# Antibody substitutions against an Acinetobacter DUF4926 protein

The site on this DUF4926 domain-containing protein, from the Acinetobacter calcoaceticus/baumannii complex, posed a mixed chemical problem. An antibody had to cover nonpolar side chains on the strands while offering polar partners to a nearby glutamate and a charged loop. All structures and binding outcomes described here were predicted, not measured.

Target sequence: MFNIVDVIKLKRDIPEEKLKAGDLGTIVEILQEEPVAVYEVEFCNDKGEAITTLSIEEKDMQLFYTA

Starting antibody Fv: VH: EVQLQQSGPELEKPGASVKISCKASGYTSTSNGMNWVKQSNGKSLEWIGNIFTVNGKTSYNQKFKGRATLTVDKSSSTAYMQLKSLTSEDSAVYYCARLFLLHLALNYWGQGTTLTVSS VL: DIQMTQSPASLSASVGETVTITCRASKNIDEVLAWYQQKQGKSPQLLVYNSDSLYEGVPSRFSGSGSGTQFSLKINSLQPEDFGSYYCQHYHGGTVTFGGGTKLEIK

Computed backbone of the complex, before any changes:
């Protein structure tokens, strides 16, 4: 249900990437819609530089802002 | 360091078209929008439009819709703004500026491109 | 459509003074407001985002405040490099809107 350039908030920690629940990311690609929606999410520092990009399932994110 | 390098000054006649480029360099993300802003006489800032590099989606200020066209070339990290049917009122400095979606703010700006339209 | 009304249009002040510039939105915009500084002959530079968050590298003498429809940029202990023009900006639904600007001049 999310779109490219939607901003999402993580619903769980991803310790190996030093990401926590509540961290924000931006959808840059829809990788899979069925059977489970999976998105490519880009995470940036405060300068807007990409830190990492991860494949994240829809259940692990919530909409923060629609661009 | 992120830098936005714009193409050089333009001198045009009324009725002509112009295309201004904005090349991004440095470790830029793909999830940002490129915006174009007009500044007349060094005073007011007037938003022209936005294009998201990831999917090419555009939004325009209604005042410029139909005259301004925003495009991106992902392979060269370059955004373009074309403005057609020029009049002397289009004489201004034009900026590209990068929207950071997590801040909803323009965090990097190009150096500006001066357009002069004279009869 | 949301209009941003910025005041004053111009302001004269001395080095060391504290000044406040205001921006009013025609509708509630929560905290979605940014401030920019533009020095003579240069591009605008981001100072504040989200009403009160200081952008990286901006001196702590700058501070933003406000929510809803009333917003302020405060500059404590003005320095010579702070003179120039200041703009507020809102973002909503793909649209960017600027205030009319405030020119801050040395007295």
């Amino acid at each position: 249900m999310f779109n490219i350039v939607d901003v999402i908030k993580l619903k769980r920690d991803i310790p190996e990437e030093k990401l926590k629940a509540g961290d924000l990311g931006t959808i840059v690609e829809i990788l899979q819609e069925e059977p489970v929606a999976v998105y490519e999410v880009e995470f940036c520092n405060d300068k807007g530089e990409a830190i990492t990009t991860l494949s994240i399932e829809e259940k692990d994110m919530q909409l923060f802002y629609t661009a | 360091e992120v830098q936005l390098q714009q193409s050089g000054p333009e001198l045009e006649k009324p009725g002509a078209s112009v295309k201004i480029s904005c090349k991004a360099s440095g470790y830029t993300s793909t999830s940002n929008g490129m915006n174009w802003v007009k500044q007349s006489n060094g005073k007011s800032l007037e938003w022209i439009g936005n294009i998201f590099t990831v999917n090419g989606k555009t939004s325009y200020n209604q005042k410029f819709k139909g005259r301004a066209t925003l495009t991106v070339d992902k392979s060269s990290s370059t955004a373009y703004m074309q403005l057609k049917s020029l009049t002397s009122e289009d004489s201004a400095v034009y900026y590209c500026a990068r929207l950071f979606l997590l801040h909803l703010a323009l965090n990097y700006w190009g150096q500006g491109t001066t357009l002069t339209v004279s009869s | 459509d949301i209009q941003m009304t910025q005041s004053p249009a111009s302001l004269s002040a001395s080095v060391g003074e504290t000044v406040t510039i205001t921006c009013r939105a025609s509708k509630n915009i929560d905290e979605v407001l940014a401030w920019y500084q533009q020095k003579q002959g240069k591009s605008p530079q981001l100072l504040v985002y989200n009403s009160d968050s200081l952008y990286e590298g901006v001196p702590s003498r700058f501070s933003g405040s406000g929510s809803g429809t009333q917003f302020s940029l405060k500059i404590n202990s003005l320095q010579p490099e702070d003179f120039g023009s200041y703009y507020c900006q809102h973002y909503h639904g793909g649209t960017v809107t600027f205030g009319g600007g405030t020119k801050l001049e040395i007295k």

Numbering ran sequentially along each chain. Each trial modified the best design so far, called the parent sequence.

## Trial 1: Heavy-chain Leu104 to Gln

Changing Leu104 to Gln left the predicted hold on the target about as it was in the parent sequence. Both side chains rested against target Tyr65 from CDR-H3, suggesting that this contact tolerated a polar amide. The substitution was not kept.

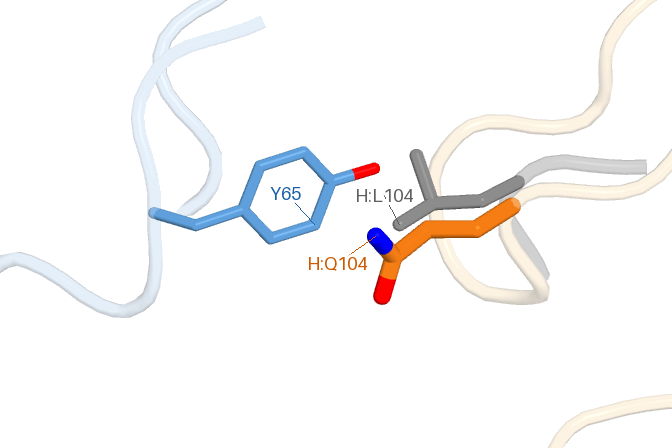
Heavy-chain Leu104 to Gln beside target Tyr65, with the old side chain gray, the new one orange and target residues blue. In every panel, a dashed line is a polar contact in that particular model; only those that persist from model to model count as bonds in the text.

## Trial 2: Heavy-chain Thr30 to Lys

Computationally, the antibody carrying Lys30 bound more favorably than the parent sequence. In CDR-H1, threonine had hydrogen-bonded to target Glu42 through both side chain and backbone. Lysine kept the backbone bond, lay against target Val28 and formed a salt bridge with target Glu40. Its long hydrocarbon stem and charged tip plausibly suited this mixed surface, and it was carried forward.

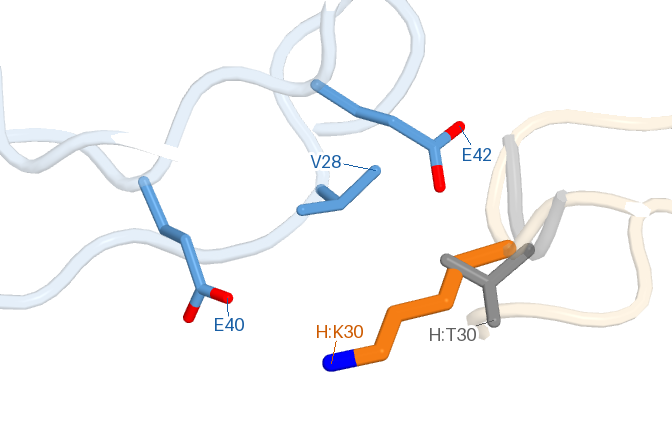
Heavy-chain Thr30 to Lys with target Val28, Glu40 and Glu42.

## Trial 3: Heavy-chain Val54 to Tyr; light-chain Tyr49 to Phe and Glu56 to Asn

Relative to the parent sequence, these substitutions made the predicted interaction much weaker. In CDR-H2, Tyr54 touched target Ile4 and Val5 instead of Ile4 and Val28, while heavy-chain Asn55 lost Ile4. Light-chain Asn56 gave up glutamate's salt bridge to target Lys47, and framework Phe49 lost a marginal contact with target Asp46. Either the missing charge or the bulky ring could have hurt, and the set was dropped.

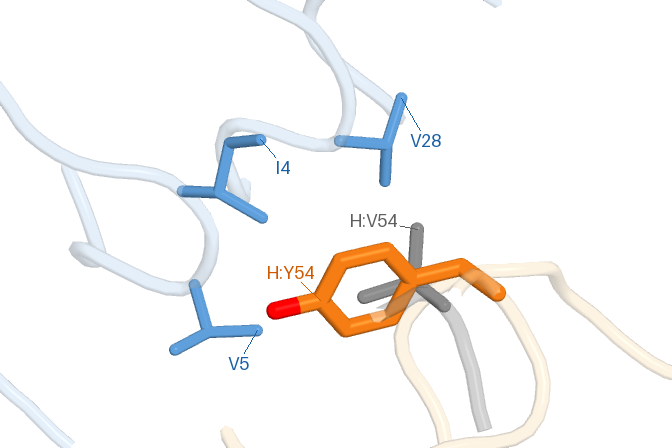
Heavy-chain Val54 to Tyr with target Ile4, Val5 and Val28.

## Trial 4: Heavy-chain Ser29 to Asn, Phe100 to Thr and Leu101 to Arg

This combination left the modelled hold far looser than that of the parent sequence. In CDR-H3, Phe100 had covered target Cys44, Asp46 and Gly48, whereas threonine only grazed Gly48. Heavy-chain Asn29 traded a hydrogen bond to target Glu42 for one to the Gly48 backbone. Heavy-chain Arg101 replaced leucine's packing against target Val5 and Ala67 with a bond to the Val5 backbone and contacts with Thr26 and Tyr65. The new bonds apparently could not offset the losses, and none of the substitutions was kept.

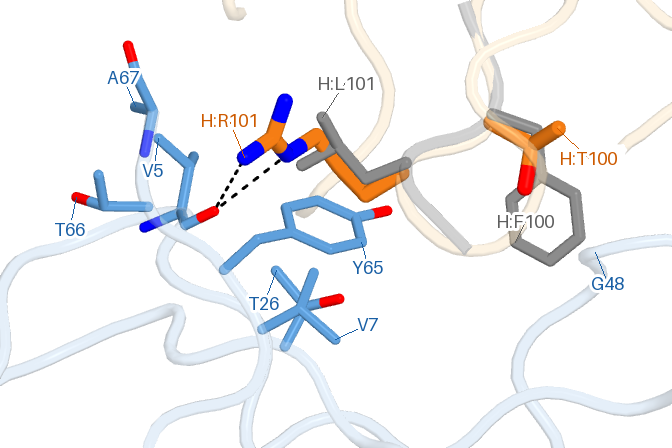
Heavy-chain Leu101 to Arg and Phe100 to Thr near target Val5, Thr26, Gly48, Tyr65 and Ala67.

## Trial 5: Heavy-chain Ser31 to Val, Phe100 to Tyr and Leu101 to Ile

In the calculation, this variant bound less favorably than the parent sequence. In CDR-H1, Val31 touched target Thr26 and Val28 but lost both of serine's hydrogen bonds to Glu42. Heavy-chain Tyr100 and Ile101 preserved their predecessors' contacts, with tyrosine adding a bond to the target Asn45 backbone. Position 31 was therefore the likeliest cause, though it was not isolated. The set was discarded.

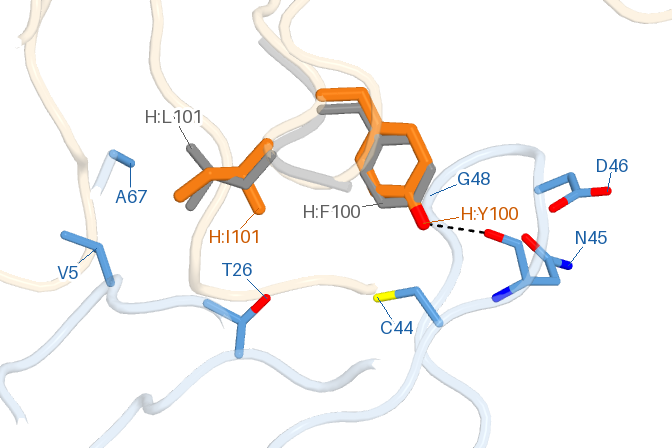
Heavy-chain Leu101 to Ile and Phe100 to Tyr near target Val5, Cys44, Asn45, Asp46, Gly48 and Ala67.

## Trial 6: Heavy-chain Ser31 to Tyr

Against the parent sequence, Ser31 to Tyr made the computed interaction much weaker. Like valine, tyrosine contacted target Thr26 and Val28 and forfeited both bonds to Glu42. The carboxylate probably needed a hydroxyl close to the antibody backbone, which tyrosine's distant one could not supply. Serine stayed.

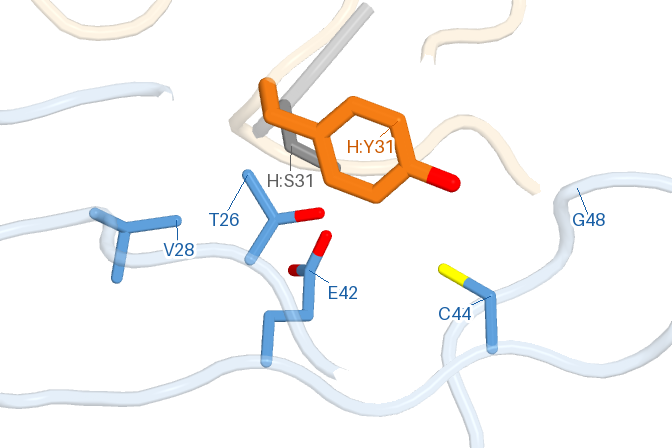
Heavy-chain Ser31 to Tyr near target Thr26, Val28 and Glu42.

## Trial 7: Light-chain Gly93 to Asn

Gly93 to Asn left the predicted hold essentially that of the parent sequence. This CDR-L3 glycine had no lasting target contact, and asparagine merely brushed target Ala67. It was not adopted.

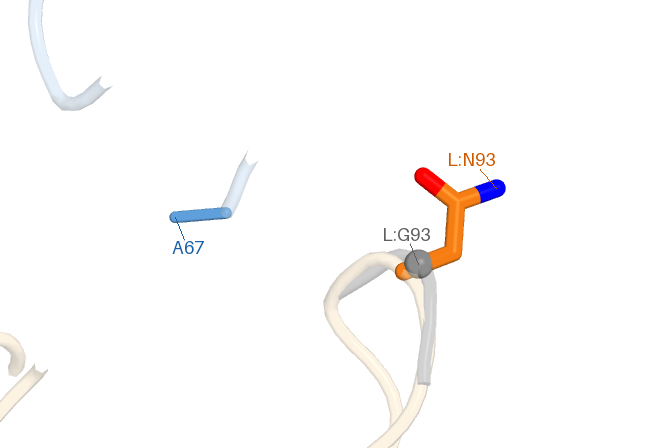
Light-chain Gly93 to Asn with target Ala67.

## Trial 8: Heavy-chain Gly33 to Ser and Thr53 to Pro; light-chain Gly94 to Ser

The antibody carrying these substitutions was predicted to bind more favorably than the parent sequence. In CDR-L3, Ser94 hydrogen-bonded to the backbone of target Ala67, which glycine had only skimmed. Heavy-chain positions 33 and 53 made no stable target contact before or after, but may have stiffened their loops.

Elsewhere, heavy-chain Ser29 gained a bond to the target Gly48 backbone, and heavy-chain Ser31 one to target Thr26. The salt bridge to target Glu40 disappeared, as did the contacts of heavy-chain Asn55 and Phe100 with target Ile4 and Asp46, respectively. All three substitutions were carried forward, their separate contributions unresolved.

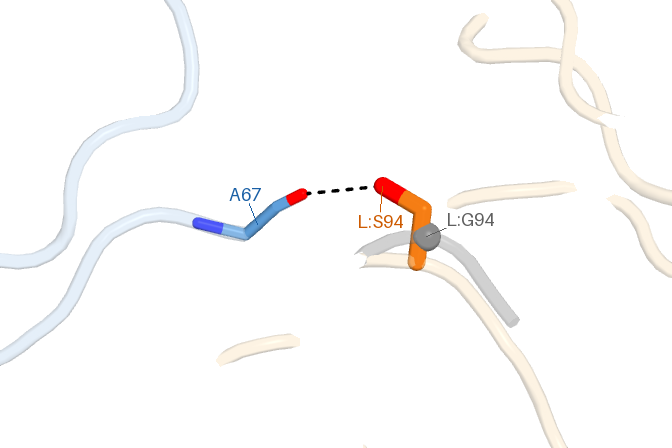
Light-chain Gly94 to Ser with target Ala67.

## Trial 9: Heavy-chain Val54 to Tyr, Asn55 to Leu and Arg98 to His

Relative to the parent sequence, this set greatly weakened the modelled interaction. In CDR-H2, Tyr54 lost valine's contact with target Ile4, although Leu55 now lay against that residue. In CDR-H3, His98 lost arginine's faint contact with target Gly48. Heavy-chain Leu101 also lost its backbone bond to target Tyr65, and light-chain Glu56 its salt bridge to target Lys47, suggesting a wider disturbance. The set was dropped.

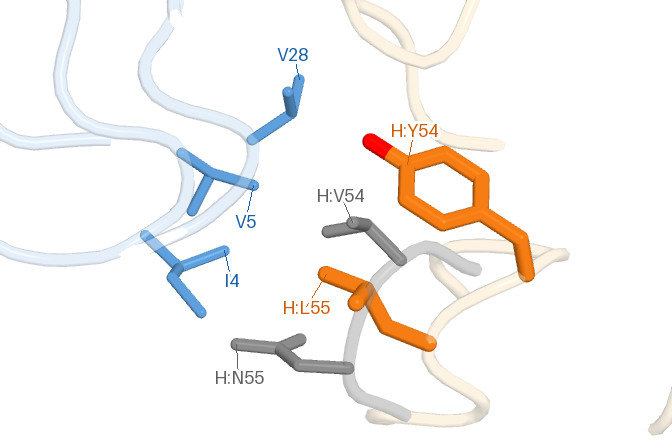
Heavy-chain Val54 to Tyr and Asn55 to Leu with target Ile4, Val5 and Val28.

## Trial 10: Heavy-chain Phe52 to Tyr

Phe52 to Tyr left the predicted hold looser than in the parent sequence. This CDR-H2 ring had spanned target Val5 and Ala67, but tyrosine contacted only Val5. Heavy-chain Phe100 regained target Asp46, while hydrogen bonds to target Thr26 and the Lys47 backbone disappeared. The added hydroxyl probably fitted the nonpolar patch poorly, and phenylalanine stayed.

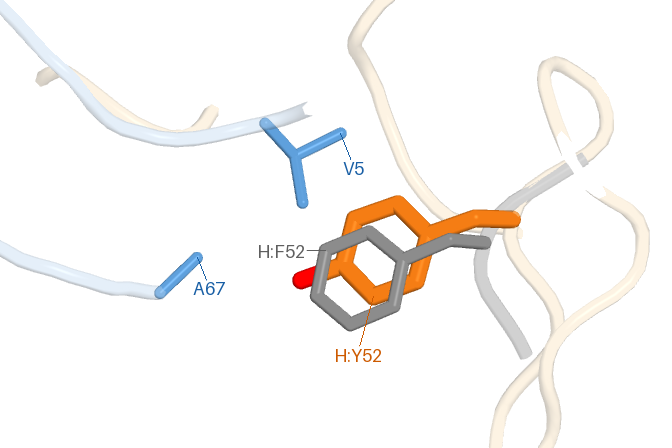
Heavy-chain Phe52 to Tyr with target Val5 and Ala67.

## Trial 11: Light-chain Gly93 to Asn

Computationally, the antibody carrying Asn93, now beside light-chain Ser94, bound comparably to the parent sequence. Asparagine again added only a glancing contact with target Ala67 and was not kept.

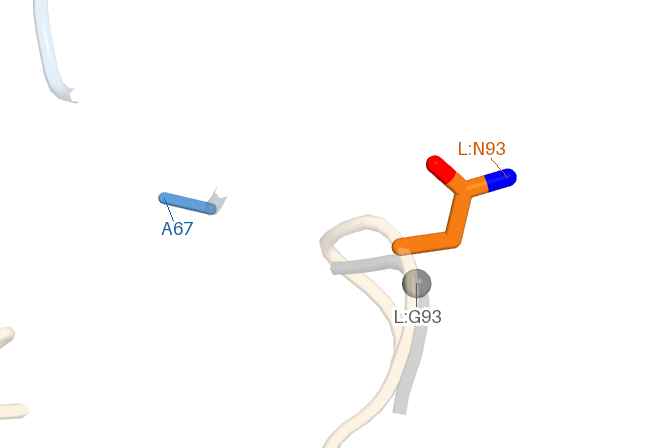
Light-chain Gly93 to Asn beside target Ala67.

## Trial 12: Heavy-chain Tyr27 to Thr and Phe100 to Leu; light-chain Tyr55 to Gln

Compared with the parent sequence, these substitutions made the predicted interaction far weaker. Heavy-chain Thr27 still met target Glu49, but heavy-chain Leu100 lost target Cys44 and kept only Gly48. In CDR-L2, Gln55 lost slight contacts with target Asp46 and Lys47. The Glu40 salt bridge returned, yet packing against target Val7 and bonds to Thr26 and Lys47 vanished. Removing three aromatic rings may have left the target's loop poorly supported. The set was discarded.

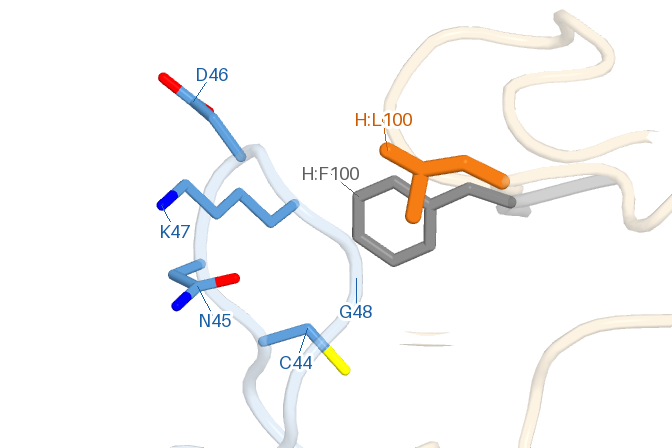
Heavy-chain Phe100 to Leu with target residues Cys44 through Gly48.

## Trial 13: Light-chain Ser53 to Thr

Ser53 to Thr left the computed hold about level with that of the parent sequence. Neither CDR-L2 residue engaged the target, and light-chain Glu56 lost its packing against target Lys47 without evident cost. Serine was retained.

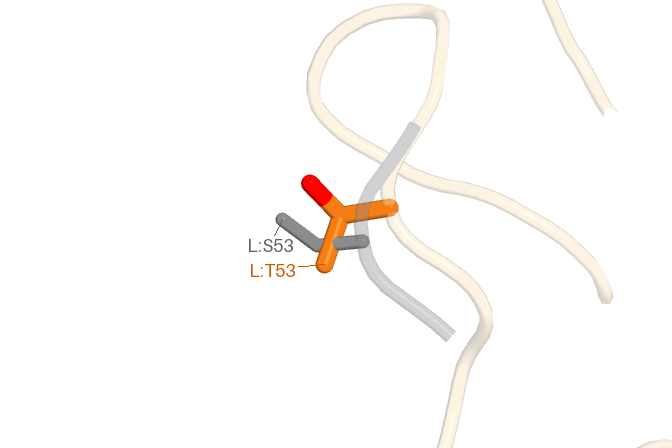
Light-chain Ser53 to Thr, with no target residue close enough to draw.

## Trial 14: Heavy-chain Leu104 to Gln; light-chain Tyr91 to Phe and Gly93 to Asn

In the model, this variant bound more favorably than the parent sequence. In CDR-L3, Tyr91 had scarcely reached target Ala67, whereas Phe91 settled against target Tyr65. Heavy-chain Gln104 kept its Tyr65 contact, light-chain Asn93 grazed target Ala67, and heavy-chain Leu102 gained target Gly25. Because the glutamine and asparagine had each been neutral alone, the new aromatic contact was a plausible explanation, but a joint effect could not be excluded. All three were carried forward.

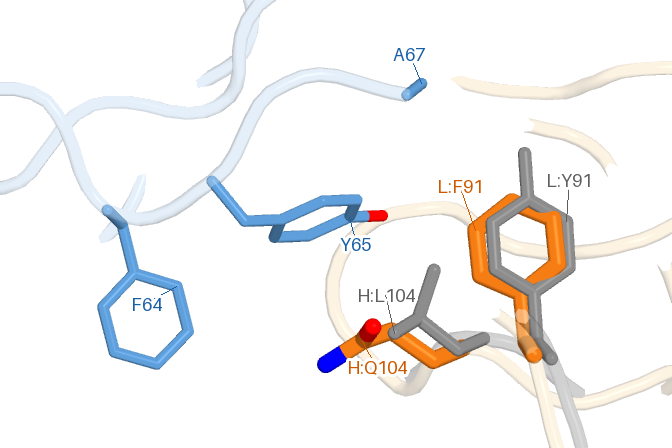
Heavy-chain Leu104 to Gln and light-chain Tyr91 to Phe with target Phe64, Tyr65 and Ala67.

## Trial 15: Heavy-chain Ser31 to Thr, Phe52 to Tyr and Leu102 to Arg

Relative to the parent sequence, this combination made the predicted interaction much weaker. In CDR-H3, Leu102 had covered target Val7, Leu24 and Gly25. Arginine kept only Leu24, adding bonds to the target Cys44 and Asn45 backbones and a salt bridge with Asp46. Heavy-chain Thr31 kept its bonds to target Glu42 but not Thr26, and heavy-chain Tyr52, already unfavorable alone, again lost target Ala67. Lost nonpolar coverage may have outweighed the polar gains, and the set was dropped.

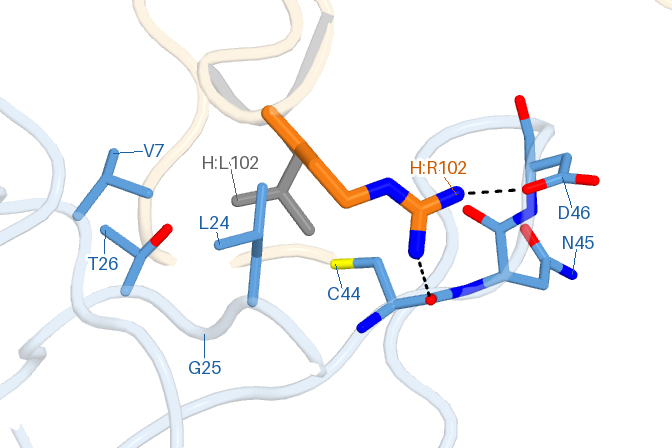
Heavy-chain Leu102 to Arg near target Val7, Leu24, Gly25, Cys44, Asn45 and Asp46.

## The resulting design and what the predictions favored

The best design came from trial 14 and was predicted to bind far better than the start. It carried heavy-chain Lys30, Ser33, Pro53 and Gln104, with light-chain Phe91, Asn93 and Ser94.

Final sequence: VH: EVQLQQSGPELEKPGASVKISCKASGYTSKSNSMNWVKQSNGKSLEWIGNIFPVNGKTSYNQKFKGRATLTVDKSSSTAYMQLKSLTSEDSAVYYCARLFLLHQALNYWGQGTTLTVSS VL: DIQMTQSPASLSASVGETVTITCRASKNIDEVLAWYQQKQGKSPQLLVYNSDSLYEGVPSRFSGSGSGTQFSLKINSLQPEDFGSYYCQHFHNSTVTFGGGTKLEIK

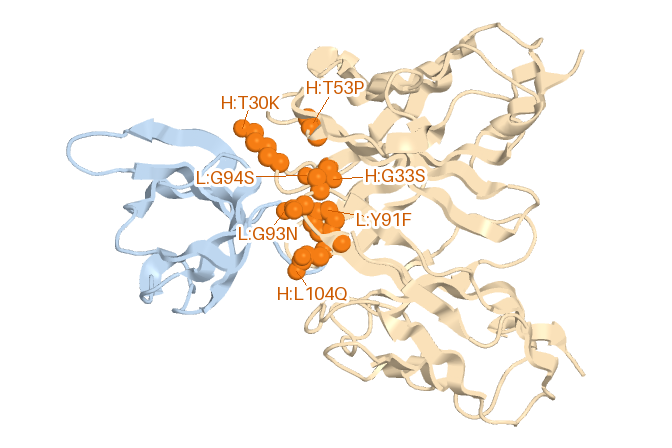
The final complex, with the target pale blue, the antibody pale orange and side chains differing from the start as orange spheres.

The predictions favored a small hydrogen-bonding serine at heavy-chain position 31, facing target Glu42 and Thr26. Lysine was preferred beside it at position 30, although its salt bridge appeared dispensable. Nonpolar coverage came from heavy-chain Phe52, Val54, Leu101 and Leu102 over target Ile4, Val5, Val7 and Leu24, with heavy-chain Phe100 against target Cys44 and Gly48. Near the target's C-terminus, the favored combinations placed light-chain Phe91 against Tyr65 and gave the Ala67 backbone a partner in light-chain Ser94.

The clearest substitutions to avoid were tyrosines at heavy-chain positions 31 and 52, each tested alone. Tyrosine at heavy-chain position 54, smaller residues at 100 and arginine at 101 or 102 were disfavored only in combinations. Overall, the predictions favored keeping the nonpolar packing and the Glu42 hydrogen bonds over trading them for new polar contacts.